# Shaping a minibinder against a Pseudomonas response regulator

The starting design was a 70-residue minibinder that laid its first and third helices against a putative two-component system response regulator from Pseudomonas. All structures and changes in binding described here were computed, not measured.

Target sequence: MPTLESASATPPTAVLCEDEELVRELVRDVLEMEGFSVASFSTADAGWDYLQNHLNEVVLLVSDICMPGRLNGIDLARLAASACPELHVVLSSAYCAGADLPRRDHSFFLSKPWKLEHLIQVCHKTMKELKSKGGS

Starting binder: SDAMEQYVEFLYDELVEAAREVLGEEDEEELEEIEEEIYAQLLKAAEGGSSRDAIRFYKEYIRALQRRAQ

The predicted pose of the binder on its target:
Amino acid sequence: MPTLESASATPPTAVLCEDEELVRELVRDVLEMEGFSVASFSTADAGWDYLQNHLNEVVLLVSDICMPGRLNGIDLARLAASACPELHVVLSSAYCAGADLPRRDHSFFLSKPWKLEHLIQVCHKTMKELKSKGGS
Amino acid sequence: SDAMEQYVEFLYDELVEAAREVLGEEDEEELEEIEEEIYAQLLKAAEGGSSRDAIRFYKEYIRALQRRAQ
């Protein structure tokens, strides 16, 4: 008989979109250490392709606003909000106009340079909410 | 290596900003000693282990600062 280990407990997925390699690897490390499986991309276009095909798995989106390609991070956040209203979204910006950003309960905004402690707080909130929904 | 030093410097800048917010700025010599210690500890963690060990030090240091600031 095959051994029935609990293979169904895959880590929740975070999508990370960051075009600077050093920052992408650092943020990936932080997210993995906080318990996420990370799908990371250097463009919002690639991140959106992944996210729309994995909507049931992705619980957190972390993205720069300014990246090369067709979509920027604001575009990505709007598409993600339409596809999954409960998704937690963290946007990072050197400039944040505010007026053009989506408004919803699960959006968080970080200025550059990154405040990693704020990202970690969002990670903890996301995980706590998942445990409340799944473990209660 | 250059990548590891950049990683350490990223975390260092974050910790120094946090430490200055909590500890104040009245004693510049003491602040400079603290900042040098932060850098040395981050570098030791990164060199003795990995970039993730440096992130662990970052998290523990932030928690200690937050307890002090309460």
């Amino acid at each position: 008989m095959p051994t029935l280990e609990s293979a169904s407990a895959t880590p929740p997925t975070a999508v990370l979109c960051e075009d600077e390699e050093l920052v992408r690897e650092l943020v990936r490390d932080v997210l993995e250490m906080e318990g996420f499986s990370v799908a990371s991309f250097s463009t919002a276009d690639a991140g959106w392709d992944y996210l729309q095909n994995h909507l049931n798995e992705v619980v957190l989106l972390v993205s720069d606003i300014c990246m090369p390609g067709r979509l920027n991070g604001i575009d990505l956040a709007r598409l993600a909000a339409s596809a999954c209203p409960e998704l937690h979204v963290v946007l990072s910006s050197a400039y944040c106009a505010g007026a053009d950003l989506p408004r919803r309960d699960h959006s968080f905004f970080l200025s550059k340079p990154w405040k990693l402690e704020h990202l970690i707080q969002v990670c903890h909130k996301t995980m706590k909410e998942l445990k409340s929904k799944g473990g209660s | 290596s250059d990548a590891m030093e950049q990683y350490v410097e990223f975390l260092y800048d974050e910790l120094v900003e946090a430490a200055r917010e909590v500890l104040g700025e009245e004693d510049e010599e003491e602040l400079e000693e603290i900042e040098e210690e932060i850098y040395a500890q981050l570098l030791k963690a990164a060199e003795g282990g990995s970039s993730r060990d440096a992130i662990r030090f970052y998290k523990e240091y932030i928690r200690a600062l937050q307890r002090r600031a309460q």

On binder helix 1, Gln6, Tyr7, Phe10 and Leu11 covered a hydrophobic patch formed by target Leu22, Leu26, Trp114 and Leu116. Binder Glu14 hydrogen-bonded to the target backbone at Lys115 and Leu116, while binder Glu17 and Glu21 paired with the charge of that lysine. On helix 3, Ile55 rested against target Asp29, Val30 and Met33, flanked by salt bridges from Arg52 and Lys59.

Each round modified the reference, meaning the best design so far. Substitutions always refer to the binder.

## 1. Tyr7Phe + Arg52Lys + Arg56Lys

Tyr7Phe + Arg52Lys + Arg56Lys was predicted to be a far worse binder, with no reliable bound structure. Phenylalanine lacks the hydroxyl that linked Tyr7 to target Asp29, and lysine may not have reproduced the salt bridges from Arg52 to target Asp29 and Glu32. Arg56 had only grazed target Met33. The three effects could not be separated.

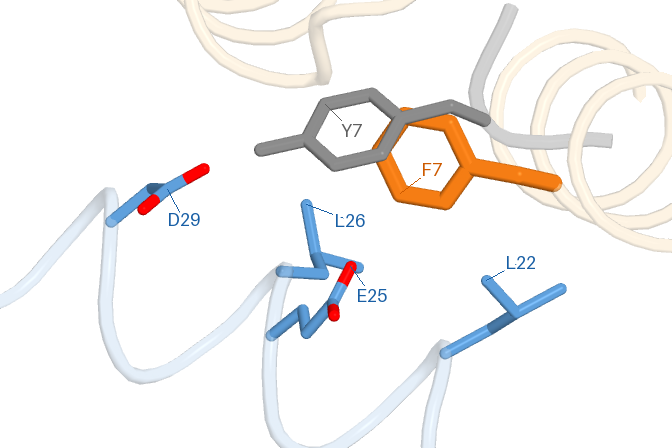
Tyr7Phe near target Leu22, Glu25, Leu26 and Asp29, with the old side chain gray, the new one orange and target residues blue. The close-ups each come from a single predicted structure, whose polar contacts are dashed; a bond that most other predictions lack is treated as absent in the text.

## 2. Arg52Tyr + Lys59His

Predicted binding under Arg52Tyr + Lys59His was severely impaired. The original side chains had paired with target Asp29, Glu32 and Glu34. Tyrosine is neutral and histidine mostly so, which may have suited this acidic stretch poorly, although the variant could not be placed with confidence.

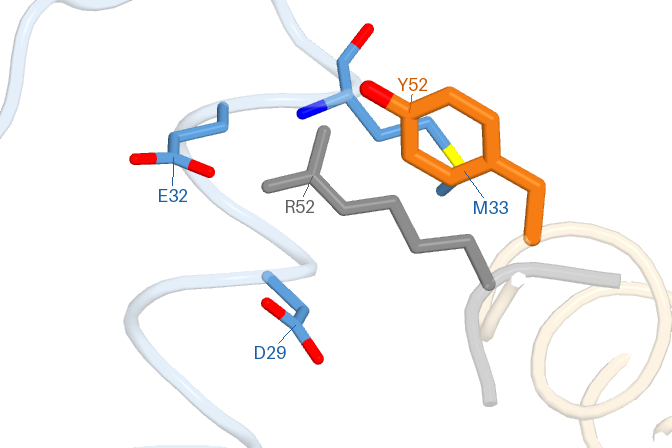
Arg52Tyr beside target Asp29, Glu32 and Met33.

## 3. Tyr7Glu + Phe10His + Lys59His

The modelled grip of Tyr7Glu + Phe10His + Lys59His loosened sharply, leaving its placement uncertain. Both aromatic rings over target Leu26 gave way to more polar groups, and Glu7 may have been repelled by target Asp29. The lysine that paired with target Glu34 was also gone.

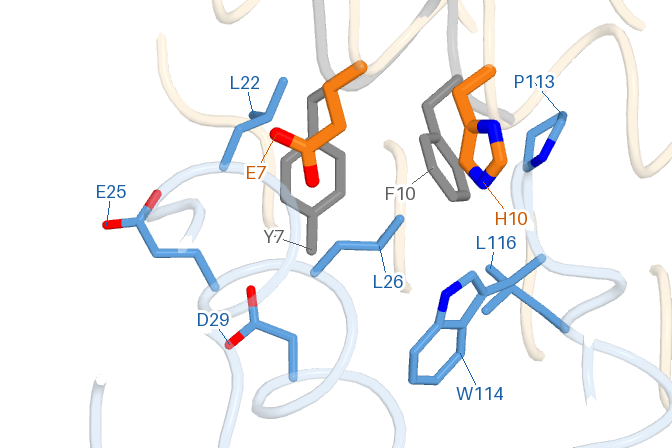
Tyr7Glu and Phe10His among target Leu22, Leu26, Asp29, Trp114 and Leu116.

## 4. Arg52Met

With Arg52Met introduced, predicted affinity fell steeply, and no dependable complex emerged. Methionine could in principle lie against target Met33, but it cannot form salt bridges with target Asp29 and Glu32. This single substitution suggested that the starting design relied on those pairings.

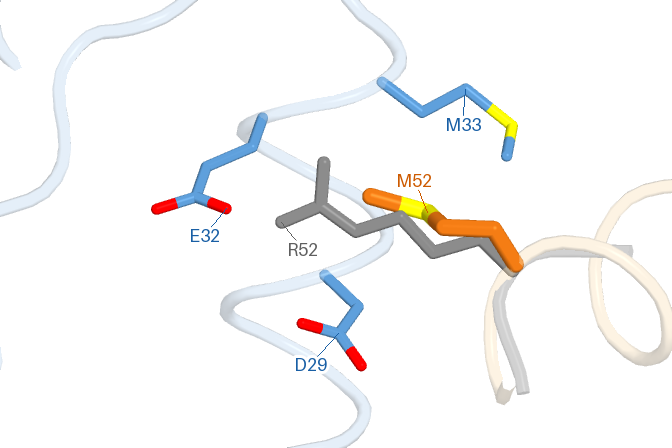
Arg52Met beside target Asp29, Glu32 and Met33.

## 5. Phe10Glu + Leu11Ile + Glu17Leu

Phe10Glu + Leu11Ile + Glu17Leu made for a far worse binder in the prediction. Its contacts were unresolved, but burying a carboxylate where Phe10 had met target Leu26, Trp114 and Leu116 would be costly. Ile11 also changed the branching beside target Leu26, and Leu17 could not keep the salt bridge to target Lys115.

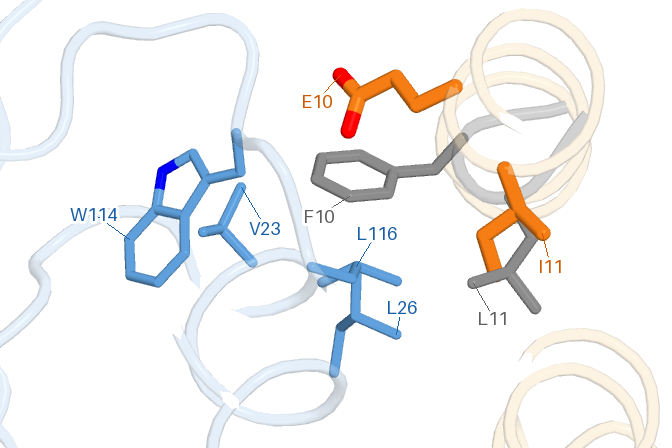
Phe10Glu and Leu11Ile with target Val23, Leu26, Trp114 and Leu116.

## 6. Arg52His + Lys59Tyr

Arg52His + Lys59Tyr was computed to be a much poorer binder, without a trustworthy bound arrangement. As in round 2, rings replaced the long, positive side chains facing target Asp29, Glu32 and Glu34, probably sacrificing their salt bridges.

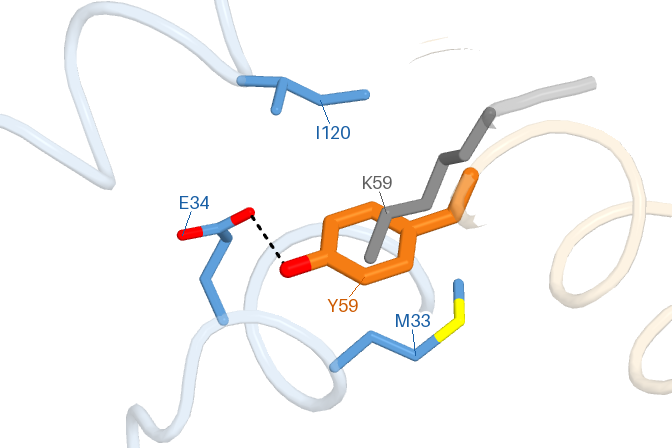
Lys59Tyr beside target Met33, Glu34 and Ile120.

## 7. Lys59Gln

Modelled binding under Lys59Gln was impaired. Glutamine stayed against target Ile120, but the salt bridge to target Glu34 became a hydrogen bond, suggesting that charge mattered here. Elsewhere, binder Arg52 lost its hold on target Asp29, while Ile55 gained contact with target Leu26.

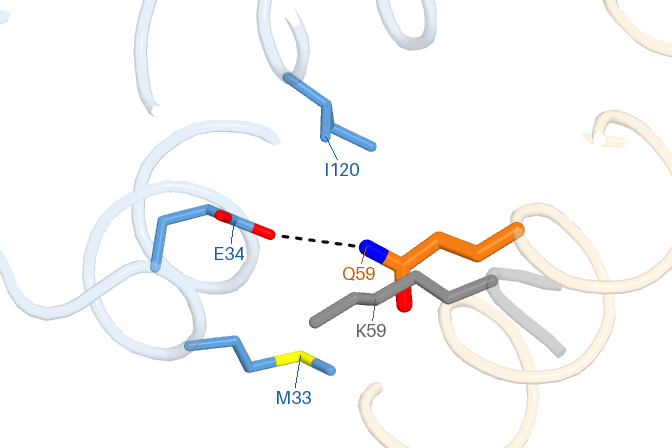
Lys59Gln beside target Met33, Glu34 and Ile120.

## 8. Tyr7Asp + Glu21Ala

The predicted grip of Tyr7Asp + Glu21Ala loosened greatly, and no convincing complex formed. Aspartate is probably too short and polar to cover target Leu22 and Leu26 as tyrosine had, and it would bring negative charge near target Glu25 and Asp29. Ala21 also removed a partner of target Lys115.

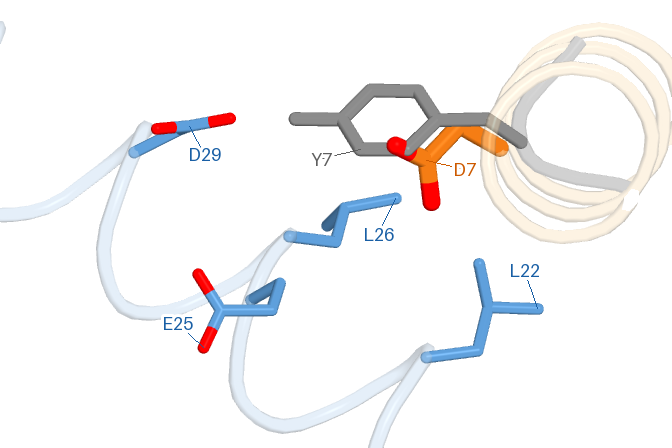
Tyr7Asp, laid onto the earlier design's pose, with target Leu22, Glu25, Leu26 and Asp29.

## 9. Ala3Lys

With Ala3Lys introduced, computed affinity rose. Near the start of helix 1, alanine had hardly reached target Leu22, whereas lysine formed a salt bridge with target Glu25, the likely source of the gain. Binder Glu17 picked up contact with target Pro113, and Ile55 with target Leu26, while Arg52 let go of target Asp29. This variant replaced the starting design as the reference.

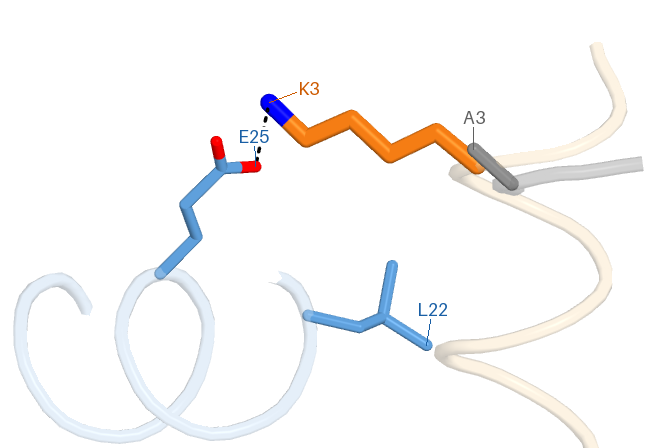
Ala3Lys beside target Leu22 and Glu25.

## 10. Phe10Leu + Ala18Leu + Ile62Met

Phe10Leu + Ala18Leu + Ile62Met made for a worse predicted binder. Leu10 kept target Leu26 but exchanged target Leu116 for Leu22 and Trp114. In the reference, binder Ala18 and Ile62 had both touched target Trp114, and neither replacement did, though Met62 stayed against target Glu117. Keeping these side chains hydrophobic was apparently not enough to preserve the fit.

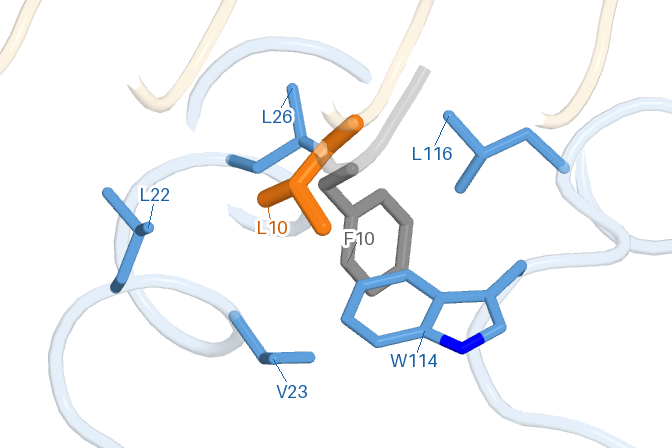
Phe10Leu among target Leu22, Val23, Leu26, Trp114 and Leu116.

## 11. Lys3Ala + Ile55Val + Ile62Lys

Lys3Ala + Ile55Val + Ile62Lys was predicted to bind far worse and could not be positioned reliably. It removed the new salt bridge to target Glu25, shortened the side chain nestled among target Leu26, Asp29, Val30 and Met33, and put a charge where Ile62 had met target Trp114 and Glu117. Any of these could have contributed.

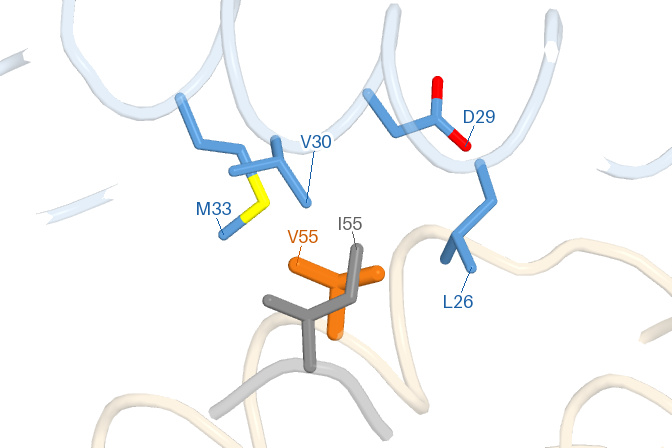
Ile55Val among target Leu26, Asp29, Val30 and Met33.

## 12. Glu17Thr + Ala18Asn

Computed binding under Glu17Thr + Ala18Asn was impaired. Both positions stayed against the target loop, Thr17 at target Pro113 and Asn18 at target Trp114. However, the salt bridge that Glu17 made with target Lys112 in this reference disappeared, and binder Ile55 lost target Leu26. Either loss might explain the decline.

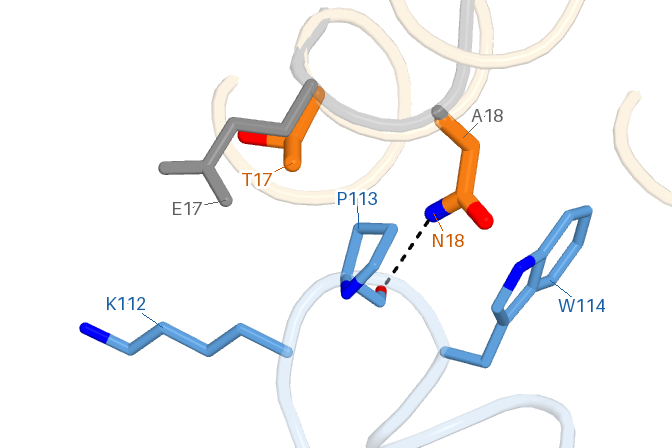
Glu17Thr and Ala18Asn beside target Lys112, Pro113 and Trp114.

## 13. Leu11Tyr + Gln66Ala

The modelled grip of Leu11Tyr + Gln66Ala loosened drastically. Leu11 had sat against target Leu26, whereas Gln66 only brushed target Glu117 and Gln121. Crowding by the larger tyrosine was a plausible cause, but there was no credible structure or single substitution to confirm it.

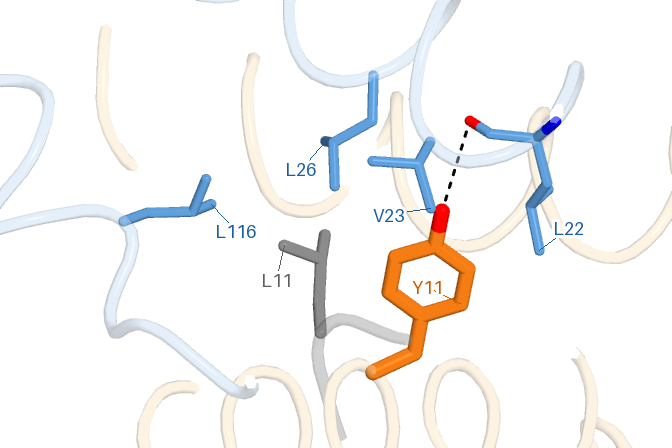
Leu11Tyr among target Leu22, Val23, Leu26 and Leu116.

## 14. Arg52Glu

With Arg52Glu introduced, predicted affinity held roughly steady, and the reference was kept. Glutamate remained against target Met33 but lost the salt bridge to target Glu32. This contrasted with Arg52Met in round 4. The binder now carried Lys3, and Arg52 had already left target Asp29, so the position may have become less important, though the contacts did not fully explain tolerance of a reversed charge.

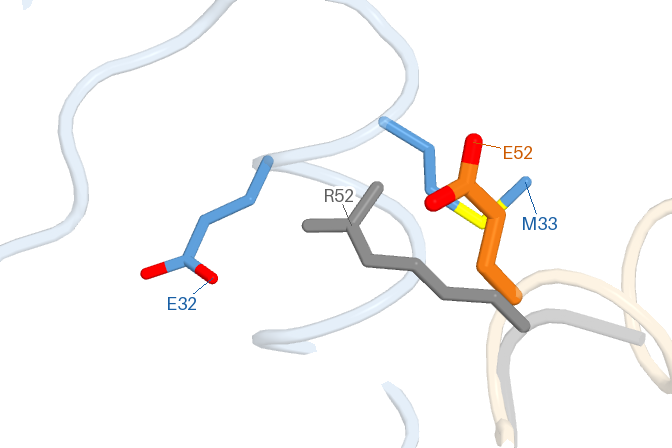
Arg52Glu beside target Glu32 and Met33.

## 15. Tyr7Trp + Ala18Glu + Ala54Leu

Tyr7Trp + Ala18Glu + Ala54Leu made for a better binder in the prediction and became the reference. Tryptophan still covered target Leu22 and Leu26, trading the hydrogen bond to target Asp29 for one to the backbone of target Leu22. Its indole offers both a broad nonpolar face and a hydrogen-bond donor. Position 18 exchanged contact with target Trp114 for a salt bridge to target Lys115. Leu54, like the alanine before it, had no lasting target contact, so any contribution was probably indirect. The gain could be credited only to the combination.

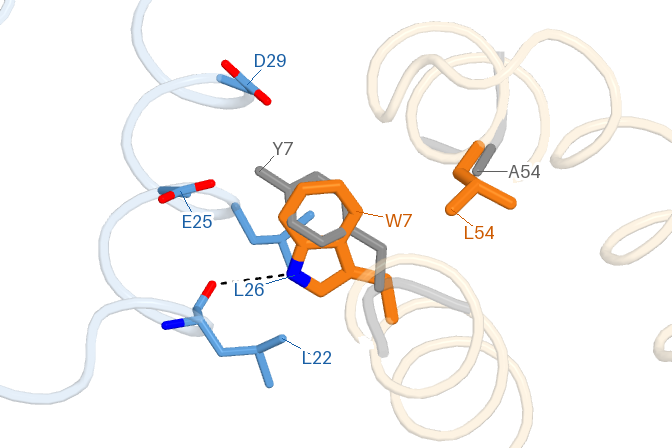
Tyr7Trp and Ala54Leu with target Leu22, Glu25, Leu26 and Asp29.

## 16. Gln6Leu + Ile62Phe

Gln6Leu + Ile62Phe was computed to be a weaker binder. Leu6 still met target Leu22, and Phe62 still met target Glu117, but binder Gln66 lost a hydrogen bond to that glutamate. The bulkier ring may have disturbed this polar edge of the interface.

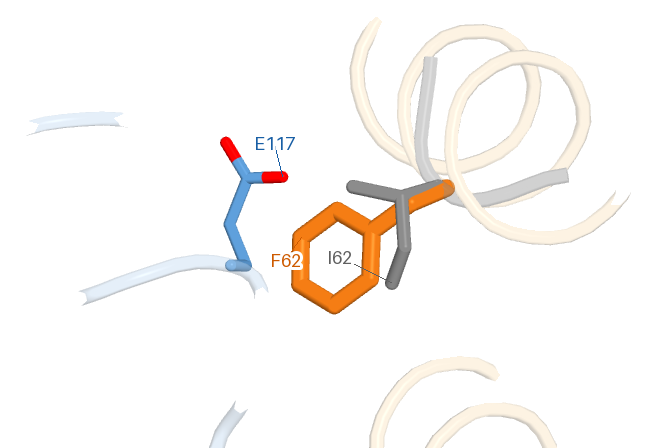
Ile62Phe beside target Glu117.

## 17. Phe10Met + Glu18Tyr

Predicted binding under Phe10Met + Glu18Tyr was improved, and both substitutions entered the reference. Met10 kept target Leu26 but gave up target Trp114 and Leu116. Tyr18 lost the salt bridge to target Lys115 and only skimmed target Glu117, which binder Ile62 no longer contacted. These losses did not explain the improvement.

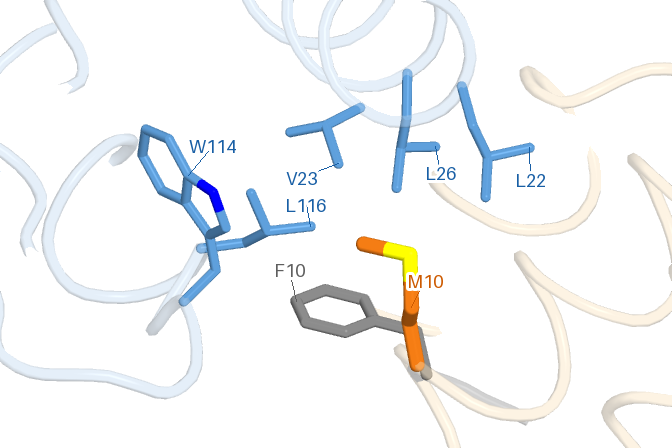
Phe10Met among target Leu22, Val23, Leu26, Trp114 and Leu116.

## 18. Glu14Leu + Ile55Ala

The computed grip of Glu14Leu + Ile55Ala loosened severely, with no well-defined complex. Leucine's side chain cannot accept the hydrogen bonds that Glu14 made with the target backbone at Leu116 and Glu117. Alanine would probably leave a gap where Ile55 had met target Leu26, Asp29, Val30 and Met33. Both helices may thus have lost an anchor.

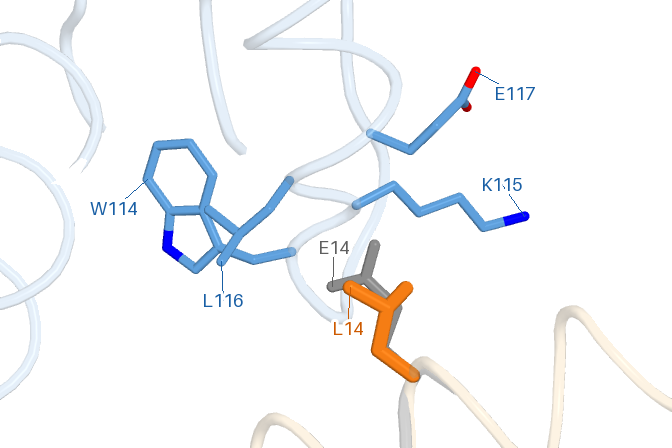
Glu14Leu, laid onto the earlier design's pose, with target Trp114, Lys115, Leu116 and Glu117.

## 19. Glu14Gln + Ser51Arg

With Glu14Gln + Ser51Arg introduced, modelled affinity stayed about level, so the reference stood. Gln14 still hydrogen-bonded to the target backbone, now at Trp114 and Leu116. Arg51 replaced serine's hydrogen bond to target Asp29 with salt bridges to target Glu25 and Asp29, and lay against target Leu26. The added contacts brought no clear benefit, perhaps because exposed charges pair at the cost of their hydration, or because the substitutions offset each other.

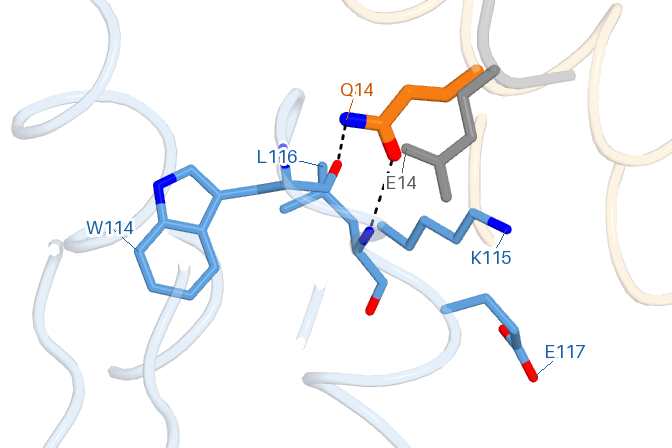
Glu14Gln beside target Trp114, Lys115, Leu116 and Glu117.

## The resulting design and what the target wants

The best design came from round 17 and was predicted to bind far better than the start. It carried Ala3Lys + Tyr7Trp + Phe10Met + Ala18Tyr + Ala54Leu.

Final binder: SDKMEQWVEMLYDELVEYAREVLGEEDEEELEEIEEEIYAQLLKAAEGGSSRDLIRFYKEYIRALQRRAQ

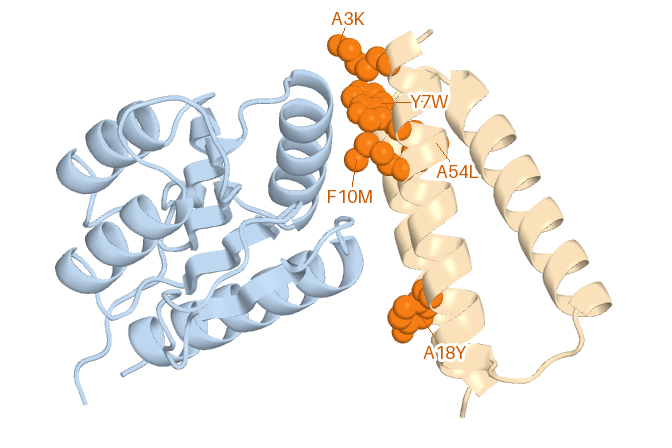
The final complex, with the target pale blue, the binder pale orange and side chains that differ from the start as orange spheres.

The predictions favored hydrophobic cover for target Leu22, Leu26, Val30 and Met33, supplied by binder Trp7, Met10 and Ile55. Beside it, they favored hydrogen bonds to the target backbone around Leu116 and Glu117, from binder Tyr58 and Glu14. Glutamine served at position 14 when paired with Arg51.

Along the target's acidic edge, single substitutions supported lysine at binder positions 3 and 59, facing target Glu25 and Glu34. Binder Arg52 mattered at the start but tolerated glutamate once Lys3 was present. Binder Ser51 and Glu21 completed the polar rim at target Asp29 and Lys115.

The predictions disfavored variants with acids at binder positions 7 or 10, aromatic rings at 11, 59 or 62, leucine at 14, or a smaller side chain at 55. All of these came in combinations, so each is a caution rather than an isolated effect.